Our target is alanine racemase from Faecalibacterium, possibly just one domain of it, with this sequence: MGSVLQVIGIMPLKKNVPHPRTADWKLKTCPECGRECWYQTNNAKLVLRVNPDMKFVCSECALKAGRN

Our starting binder is a nanobody, numbered sequentially along its chain: QVQLVESGGGSVQAGGSLRLSCVASGDTSSIIIVGWFRQAPGKEREGVAALNRRRGSIYYADSVKGRFTVSLDNAKNTVYLQMNSLKPEDTALYYCAAFTTFTANSRSALNNNYWGQGTQVTVSA

Predicted complex (target, then binder):
């Protein structure tokens, strides 16, 4: 596996999605940039069971990582 | 891009069995995690099973352990959910979801999860 490949969960930014789309979306801050974003708790619970190292970042931080 | 199509839903009496299929197409080599979710009327969508293709790890929700089995046919790009000993509380719309790789130089980082339209499972007493 290449060193630049990783599985990242993407959290929509609150500025782009002002209201939660389902009741399980909870506000969190992006650990990389601190911006408010939506953590999709039911999805995250399932995927973390099979990939406990998965990181969740906002869409902008994910895009910045892709440029590097 | 990844497309997912679920099939195999239907009506069955309690104690019966069904096998759901999730056929993936498009950039299927990018799929790392496949999950099965379900949503019953008036309830939140819940994860029932997941499989990590790279690690081989498998998860089942407690409510389905011992009754449901997830499996993978890599040659057909198909993930199955075998549902045995079905109960009325298993009645729901079942969704397949795929989570894909994100690479440092990939513009696909903006969307790394994909969903099917769902297949209905109805279990009568």
């Amino acid at each position: 596996m290449g060193s630049v490949l990783q599985v990242i969960g993407i959290m929509p930014l609150k500025k782009n999605v002002p209201h939660p789309r389902t009741a399980d979306w909870k506000l969190k801050t992006c650990p990389e940039c601190g911006r408010e974003c939506w953590y999709q708790t039911n999805n995250a619970k399932l995927v973390l069971r099979v990939n406990p190292d998965m990181k969740f970042v906002c869409s902008e931080c994910a895009l910045k990582a892709g440029r590097n | 891009q990844v497309q997912l199509v679920e099939s195999g839903g239907g009506s069955v009496q309690a104690g019966g069995s069904l096998r759901l299929s999730c056929v993936a197409s498009g950039d299927t080599s990018s799929i790392i995690i496949v999950g099965w979710f379900r949503q019953a009327p008036g309830k939140e969508r819940e994860g029932v099973a997941a499989l990590n293709r790279r690690r081989g790890s498998i998860y089942y929700a407690d409510s389905v352990k011992g009754r449901f089995t997830v499996s993978l046919d890599n040659a057909k790009n198909t993930v199955y959910l075998q549902m045995n000993s079905l109960k009325p509380e298993d009645t729901a719309l079942y969704y397949c979801a795929a989570f894909t790789t994100f690479t440092a130089n990939s513009r696909s980082a903006l969307n790394n999860n994909y969903w099917g339209q769902g297949t209905q499972v109805t279990v009568s007493a």

The structures and binding effects here are all computed predictions, and experiments might tell a different story.

We begin with S106I, in the binder's CDR3, where Ser106 only grazes the target's Gly66. Introducing S106I decreases the predicted affinity. The variant cannot be placed on the target with confidence, and so faint an original contact does little to explain why. The starting design remains our incumbent, the best so far.

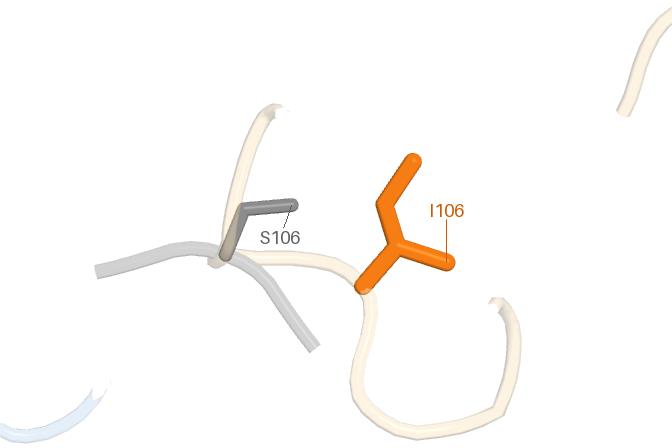
S106I is laid onto the earlier pose, old side chain gray and new one orange, with no target residue (blue in these close-ups) near enough to draw. Dashes in these pictures mark polar contacts in a single prediction; the description keeps to bonds found in a majority of the models.

Now take the same serine, at the edge of the target's Gly66, and try S106H. For this variant, we'd expect binding about on par with the incumbent's. His106 finds no lasting partner, although the binder's Leu110 now rests against the target's Ser59. Apparently this position can accept a larger polar residue without profiting from it. We keep the incumbent.

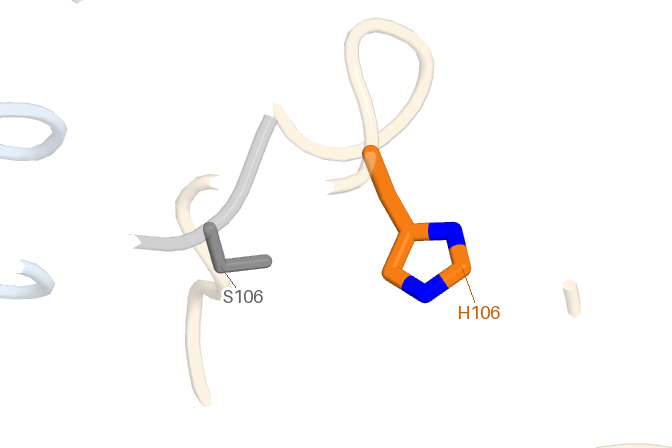
S106H is shown with the old binder laid onto the new pose and no target residue close enough to draw.

The next design combines I58S, F102Y and N112L. Ile58, in CDR2, just brushes the target's Val50. Phe102, in CDR3, shares a backbone hydrogen bond with the target's Gln6 and packs against Ile8, Ala62, Ala65 and Gly66. Asn112, also in CDR3, hydrogen-bonds to the backbone of the target's Ile8 and leans on Ile10. This variant behaves as a compromised binder in the predictions, and no reliable pose emerges. A leucine side chain cannot hydrogen-bond, and tyrosine brings a hydroxyl into nonpolar surroundings, but we cannot separate these effects. None of the mutations is kept.

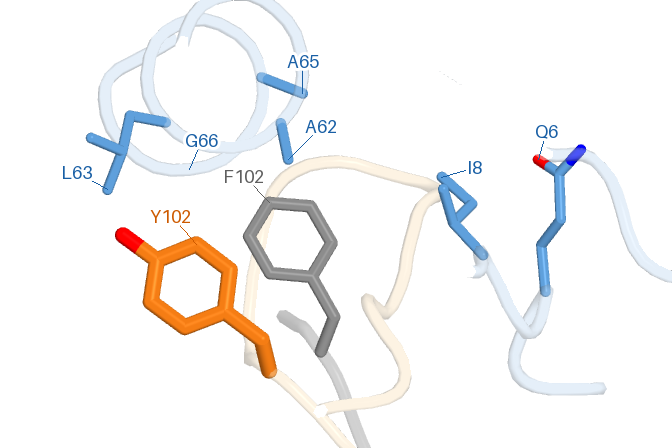
F102Y is shown with the target's Gln6, Ile8, Ala62, Leu63, Ala65 and Gly66.

Over in CDR2, Y59Q replaces a tyrosine that lies against Leu46 and Arg49 on a target helix. The Y59Q variant is predicted to bind less strongly, so we set it aside. Its placement is uncertain, but a plausible reading is that the broad ring covers the leucine and the arginine's hydrocarbon stem better than a slender, polar glutamine can.

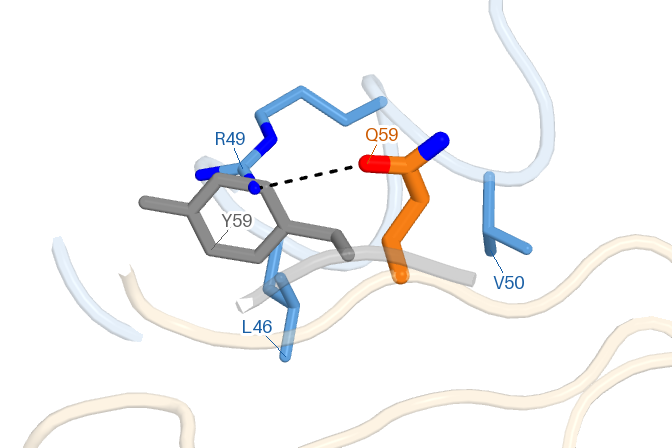
Y59Q is shown with the target's Leu46, Arg49 and Val50.

Consider F99L, in CDR3, where the phenylalanine sits against the target's Val47. Introduced into this binder, F99L is a predicted setback for binding. We get no trustworthy pose. Leucine is still hydrophobic, so perhaps its shorter, branched shape is the difficulty. The incumbent is unchanged.

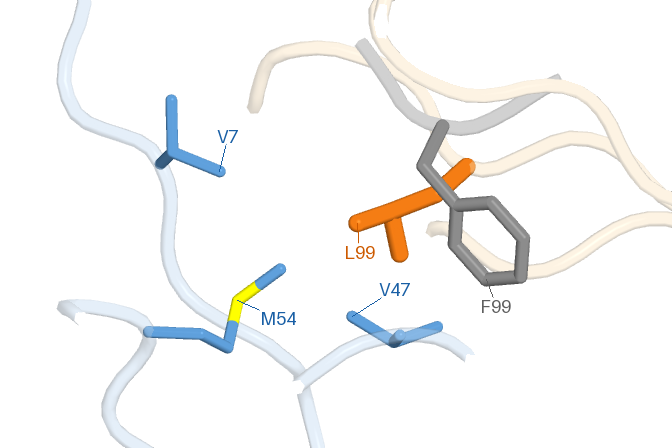
F99L is shown with the target's Val7, Val47 and Met54.

Here are A50L, Y59R and F102L together. Ala50, in CDR2, nestles against the target's Leu46 and Val50; Tyr59 covers its Leu46 and Arg49; and Phe102 meets its Gln6, Ile8, Ala62, Ala65 and Gly66. Should the binder carry all three, its affinity is expected to fall. With no dependable pose, we can only list suspects: crowding at position 50, a positive charge beside the target's Arg49, and the loss of aromatic surface. The incumbent stands.

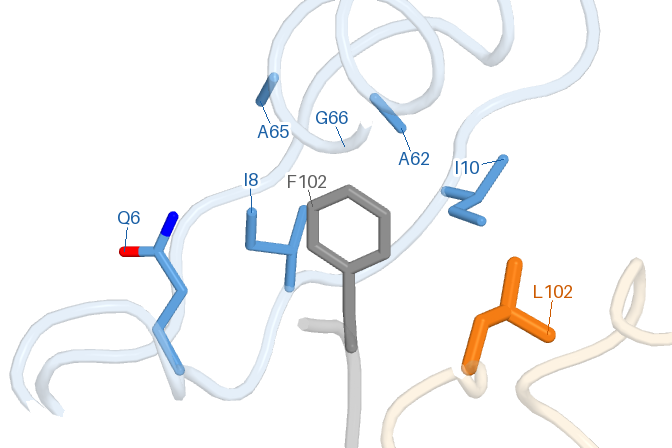
F102L is laid onto the earlier pose, with the target's Gln6, Ile8, Ile10, Ala62, Ala65 and Gly66.

Next come G35T, A50V and F102T. Gly35, in CDR1, scarcely reaches the target's Leu46, Ala50 packs against its Leu46 and Val50, and Phe102 occupies the patch around its Ile8 and Ala62. Introducing this trio lowers the modelled affinity and leaves the binding arrangement unresolved. Two small residues grow while a large one shrinks, and any of those changes could spoil the fit. We discard them.

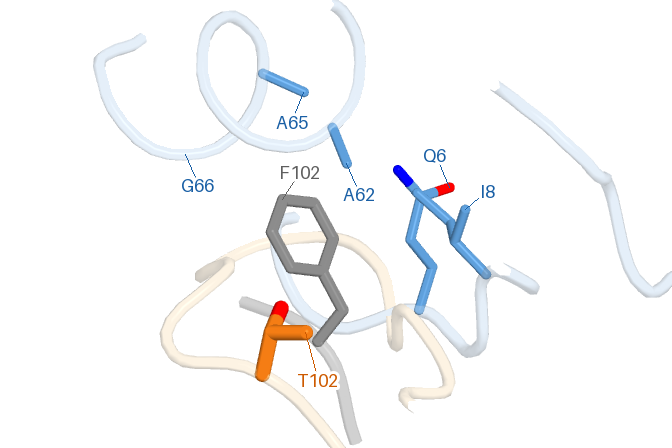
F102T is laid onto the earlier pose, with the target's Gln6, Ile8, Ala62, Ala65 and Gly66.

A50I, on its own, changes the alanine facing the target's Leu46 and Val50. For this variant, we'd expect weaker binding than the incumbent's. There is no convincing pose to inspect. Isoleucine suits those neighbors chemically, so the likely problem is room: a methyl group may already fill the space. We retain the alanine.

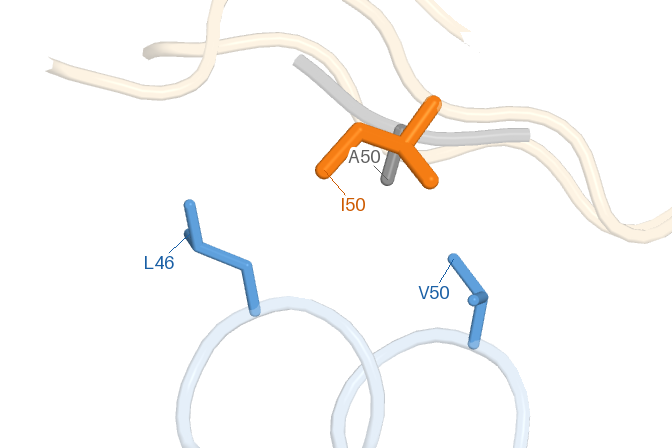
A50I is shown with the target's Leu46 and Val50.

Now we have A50T, I58L and T103R. Ala50 contacts the target's Leu46 and Val50, Ile58 skims its Val50, and Thr103, in CDR3, lightly touches its Val4 and Leu5. The variant behaves as a poorer binder in the calculations, without settling into a credible pose. That fits a tight space at position 50, although either companion mutation could be responsible. Nothing carries forward.

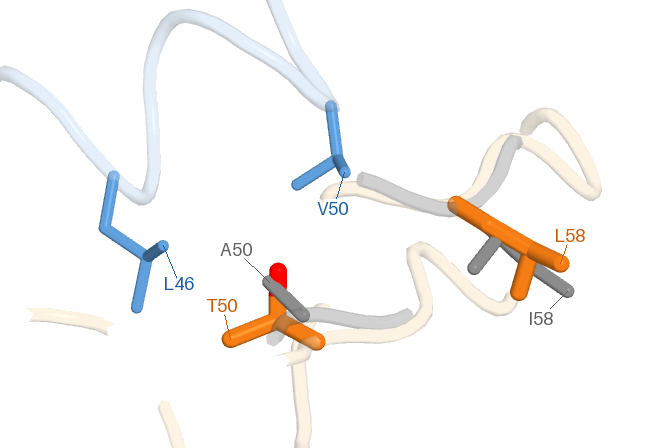
A50T and I58L are laid onto the earlier pose, with the target's Leu46 and Val50.

In CDR1, I33W replaces an isoleucine that fits against the target's Val47, Val50 and Asn51. The I33W variant is expected to bind less strongly, and we leave it behind. Its position on the target is unclear, but a large, rigid indole may not fit where isoleucine meets the helix.

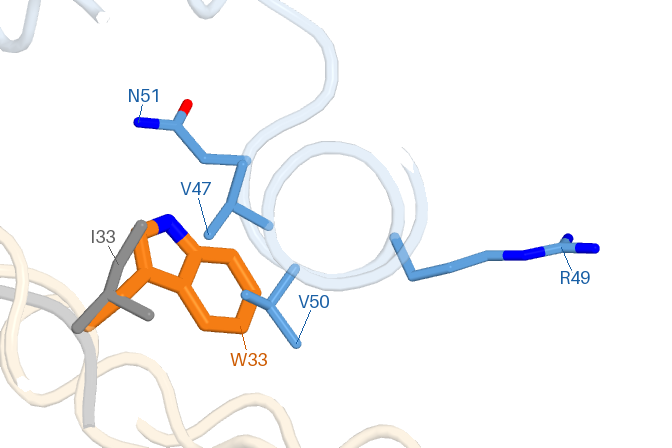
I33W is laid onto the earlier pose, with the target's Val47, Arg49, Val50 and Asn51.

Back in CDR3, L110K changes a leucine that only brushes the target's Ile10. Introduced here, L110K is a step backward for predicted binding, and the complex is too uncertain to read. A charge near a hydrophobic surface could be costly, though the slight original contact is thin evidence. The starting design is still the incumbent.

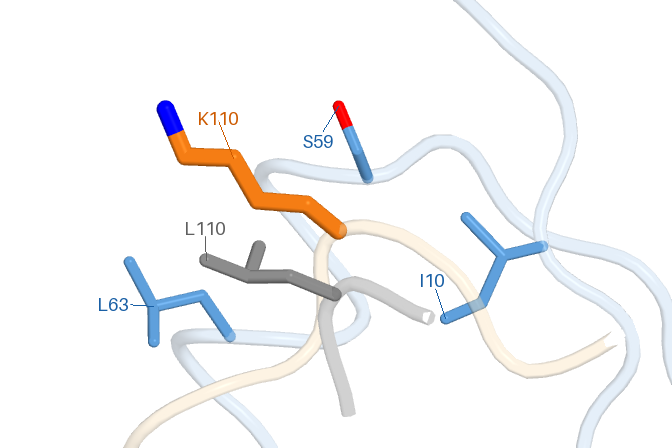
L110K is shown with the target's Ile10, Ser59 and Leu63.

With F99Q we return to the phenylalanine resting on the target's Val47. Should the binder carry F99Q, its affinity is predicted to rise. Gln99 packs against the target's Met54 instead. Set beside the leucine result, this suggests that shape and reach matter more here than hydrophobicity alone. F99Q becomes the incumbent.

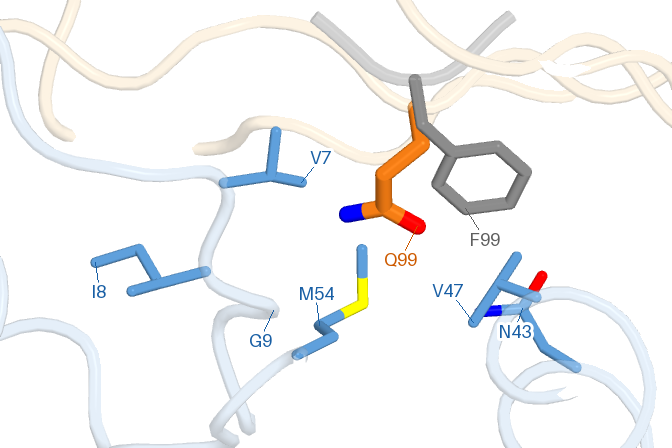
F99Q is shown with the target's Val7, Ile8, Gly9, Asn43, Val47 and Met54.

On that background we try Q99W, T103P and A104V, all in CDR3. Gln99 contacts the target's Met54, Thr103 has no consistent partner, and Ala104 packs against the target's Gly66. Introducing these mutations increases the predicted affinity. Trp99 spans the target's Asn43, Val47 and Met54, while Pro103 and Val104 only graze Gly66. The binder's Asn112 loses a hydrogen bond to the backbone of the target's Ile10. The indole's wider coverage is an appealing explanation, and proline might stiffen the loop, but neither is tested alone. All three enter the new incumbent.

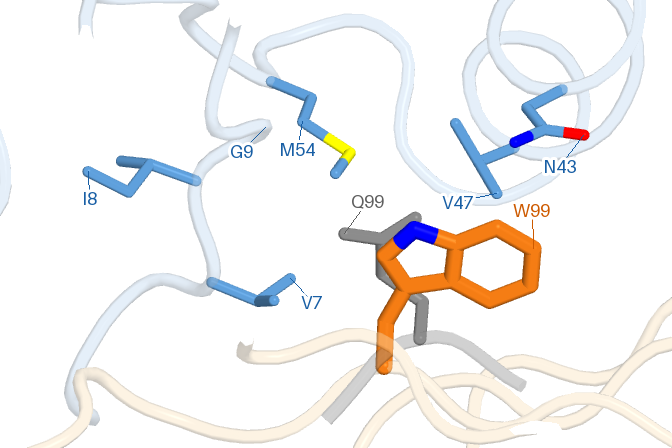
Q99W is shown with the target's Val7, Ile8, Gly9, Asn43, Val47 and Met54.

R54Y changes a CDR2 arginine that barely reaches the target's Leu5. For this variant, we'd expect binding roughly equal to the incumbent's. Tyr54 now packs against that leucine, as does the binder's Ile32. Extra contact evidently need not pay, perhaps because this end of the target chain is flexible. Arg54 stays.

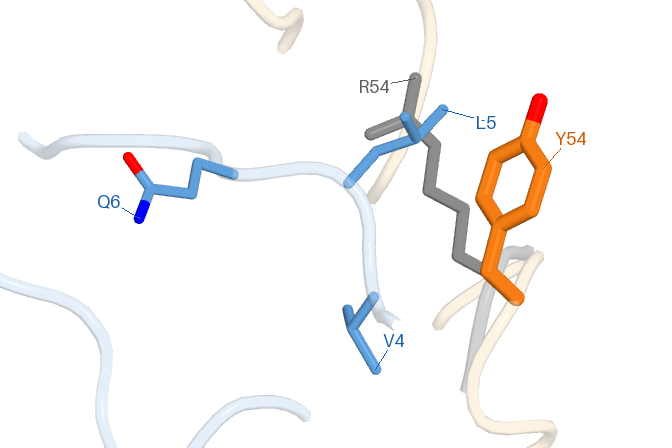
R54Y is shown with the target's Val4, Leu5 and Gln6.

Now A50V appears by itself, replacing the alanine against the target's Leu46 and Val50. Variant A50V behaves as a severely compromised binder in the predictions, with no believable pose. Valine adds just two carbons, yet like every larger residue tried here it comes with a loss, which points to very little spare room. The incumbent holds.

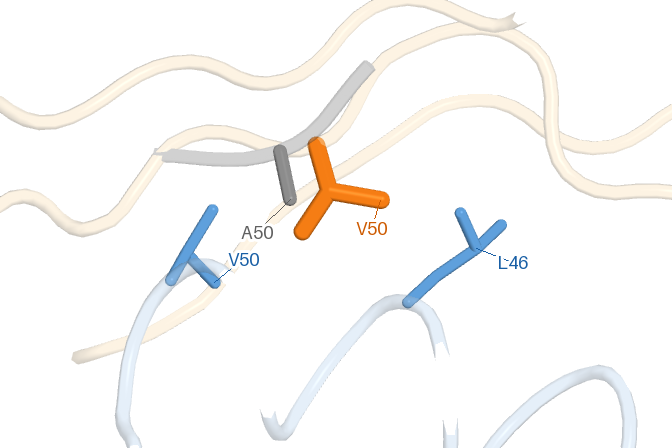
A50V is shown with the target's Leu46 and Val50.

The next design carries W99F, F102Y and P103T. In the incumbent, Trp99 covers the target's Asn43, Val47 and Met54, Phe102 packs against its Ile8 and Gly66, and Pro103 skims Gly66. This variant is predicted to bind much less strongly. The binder shifts: Phe99 keeps only the target's Val47, and neither Tyr102 nor Thr103 holds a steady contact. The binder's Asn112 lets go of the target's Ile8 and Ile10, while its Glu44 picks up the target's Ala23. CDR3 seems to lose much of its grip, though we cannot blame a single mutation. We keep none of them.

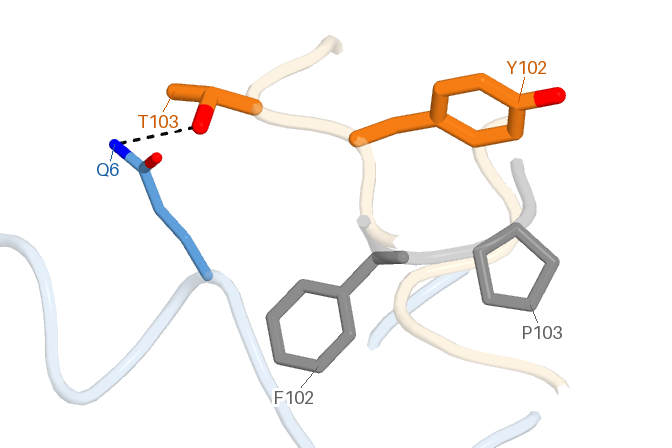
F102Y and P103T are shown with the target's Gln6, the old binder laid onto the new pose.

In CDR2, S57I replaces a serine that touches the target's Val50 and hydrogen-bonds to its backbone. Introduced into this binder, S57I is a predicted improvement for binding. Ile57 gives up the hydrogen bond and keeps the packing against that valine. Presumably a larger nonpolar contact is worth more here than a bond that water could also supply. This is our new incumbent.

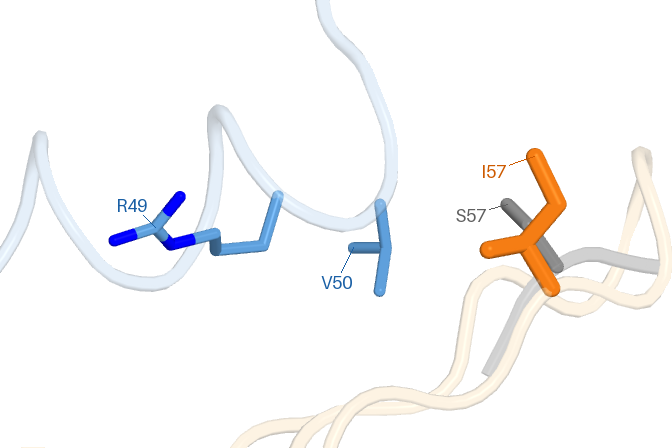
S57I is shown with the target's Arg49 and Val50.

Now consider I32L, T100F and F102H. Ile32, in CDR1, packs against the target's Val7, and Thr100, in CDR3, brushes its Gln6 and Val7. Phe102 makes its backbone hydrogen bond with the target's Gln6 and sits among Ile8, Ile10, Ala62, Leu63 and Gly66. Should the binder carry these mutations, its affinity is expected to fall sharply. Leu32 still meets Val7, but Phe100 and His102 find no stable partners, and the pose moves. The binder's Arg107 now packs on the target's Ile8 and forms a salt bridge with its Glu32, while the binder's Ser108 takes over the backbone bond to Gln6. Meanwhile, the binder's Ile33 and Arg55 lose the target's Asn51, and its Glu44 loses the hydrogen bond to the target's Asn42. Polar histidine may suit phenylalanine's hydrophobic niche poorly, although the mutations are not separated. The incumbent stays.

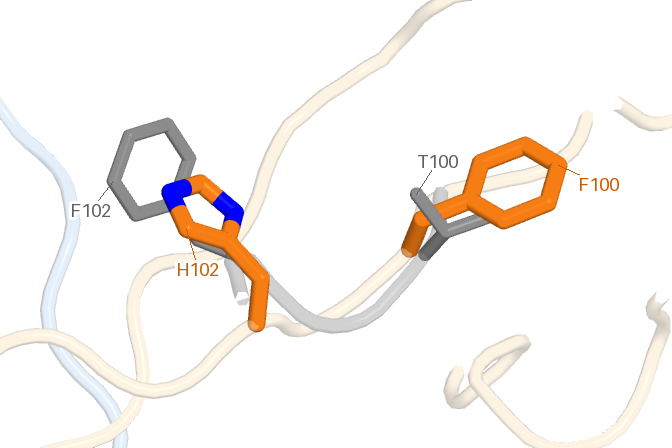
F102H and T100F are shown with the old binder laid onto the new pose and no target residue near enough to draw.

The best design overall therefore carries S57I, F99W, T103P and A104V. It is predicted to bind far better than the start, with moderate confidence in its interface.

Here is its sequence: QVQLVESGGGSVQAGGSLRLSCVASGDTSSIIIVGWFRQAPGKEREGVAALNRRRGIIYYADSVKGRFTVSLDNAKNTVYLQMNSLKPEDTALYYCAAWTTFPVNSRSALNNNYWGQGTQVTVSA

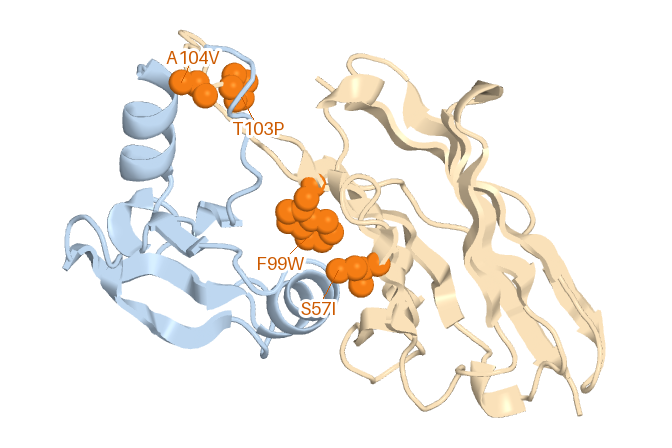
The whole final complex is shown with the target pale blue, the binder pale orange and the side chains that differ from the start as orange spheres.

So what does this target want? The predictions favor closely fitted nonpolar cover for its helical face at Leu46, Val47 and Val50. On the binder, that means a small alanine at 50, isoleucines at 33 and 57, and an aromatic ring at 59, supported by framework Phe37 and Trp115. At 99 they favor a side chain that reaches the target's Met54: glutamine helps on its own, and tryptophan, which arrived with Pro103 and Val104, also covers the target's Asn43 and Val47.

The favored designs also keep Phe102 in the hydrophobic patch around the target's Ile8, Ile10, Ala62 and Leu63. Every replacement for it fared worse, though always alongside other mutations. Polar contacts complete the modelled interface: the binder's Asn112 and Asn52 bond to the backbones of the target's Ile8 and Val50, respectively, its Glu44 and Arg45 meet the target's Asn42, and its Arg55 pairs with the target's Asn51 and Asp53.

Finally, the predictions argue against enlarging binder position 50, and against tryptophan at 33, glutamine at 59, leucine at 99, isoleucine at 106 and lysine at 110. Throughout, they favor a side chain that fits the available space over one that is merely bigger or more hydrophobic.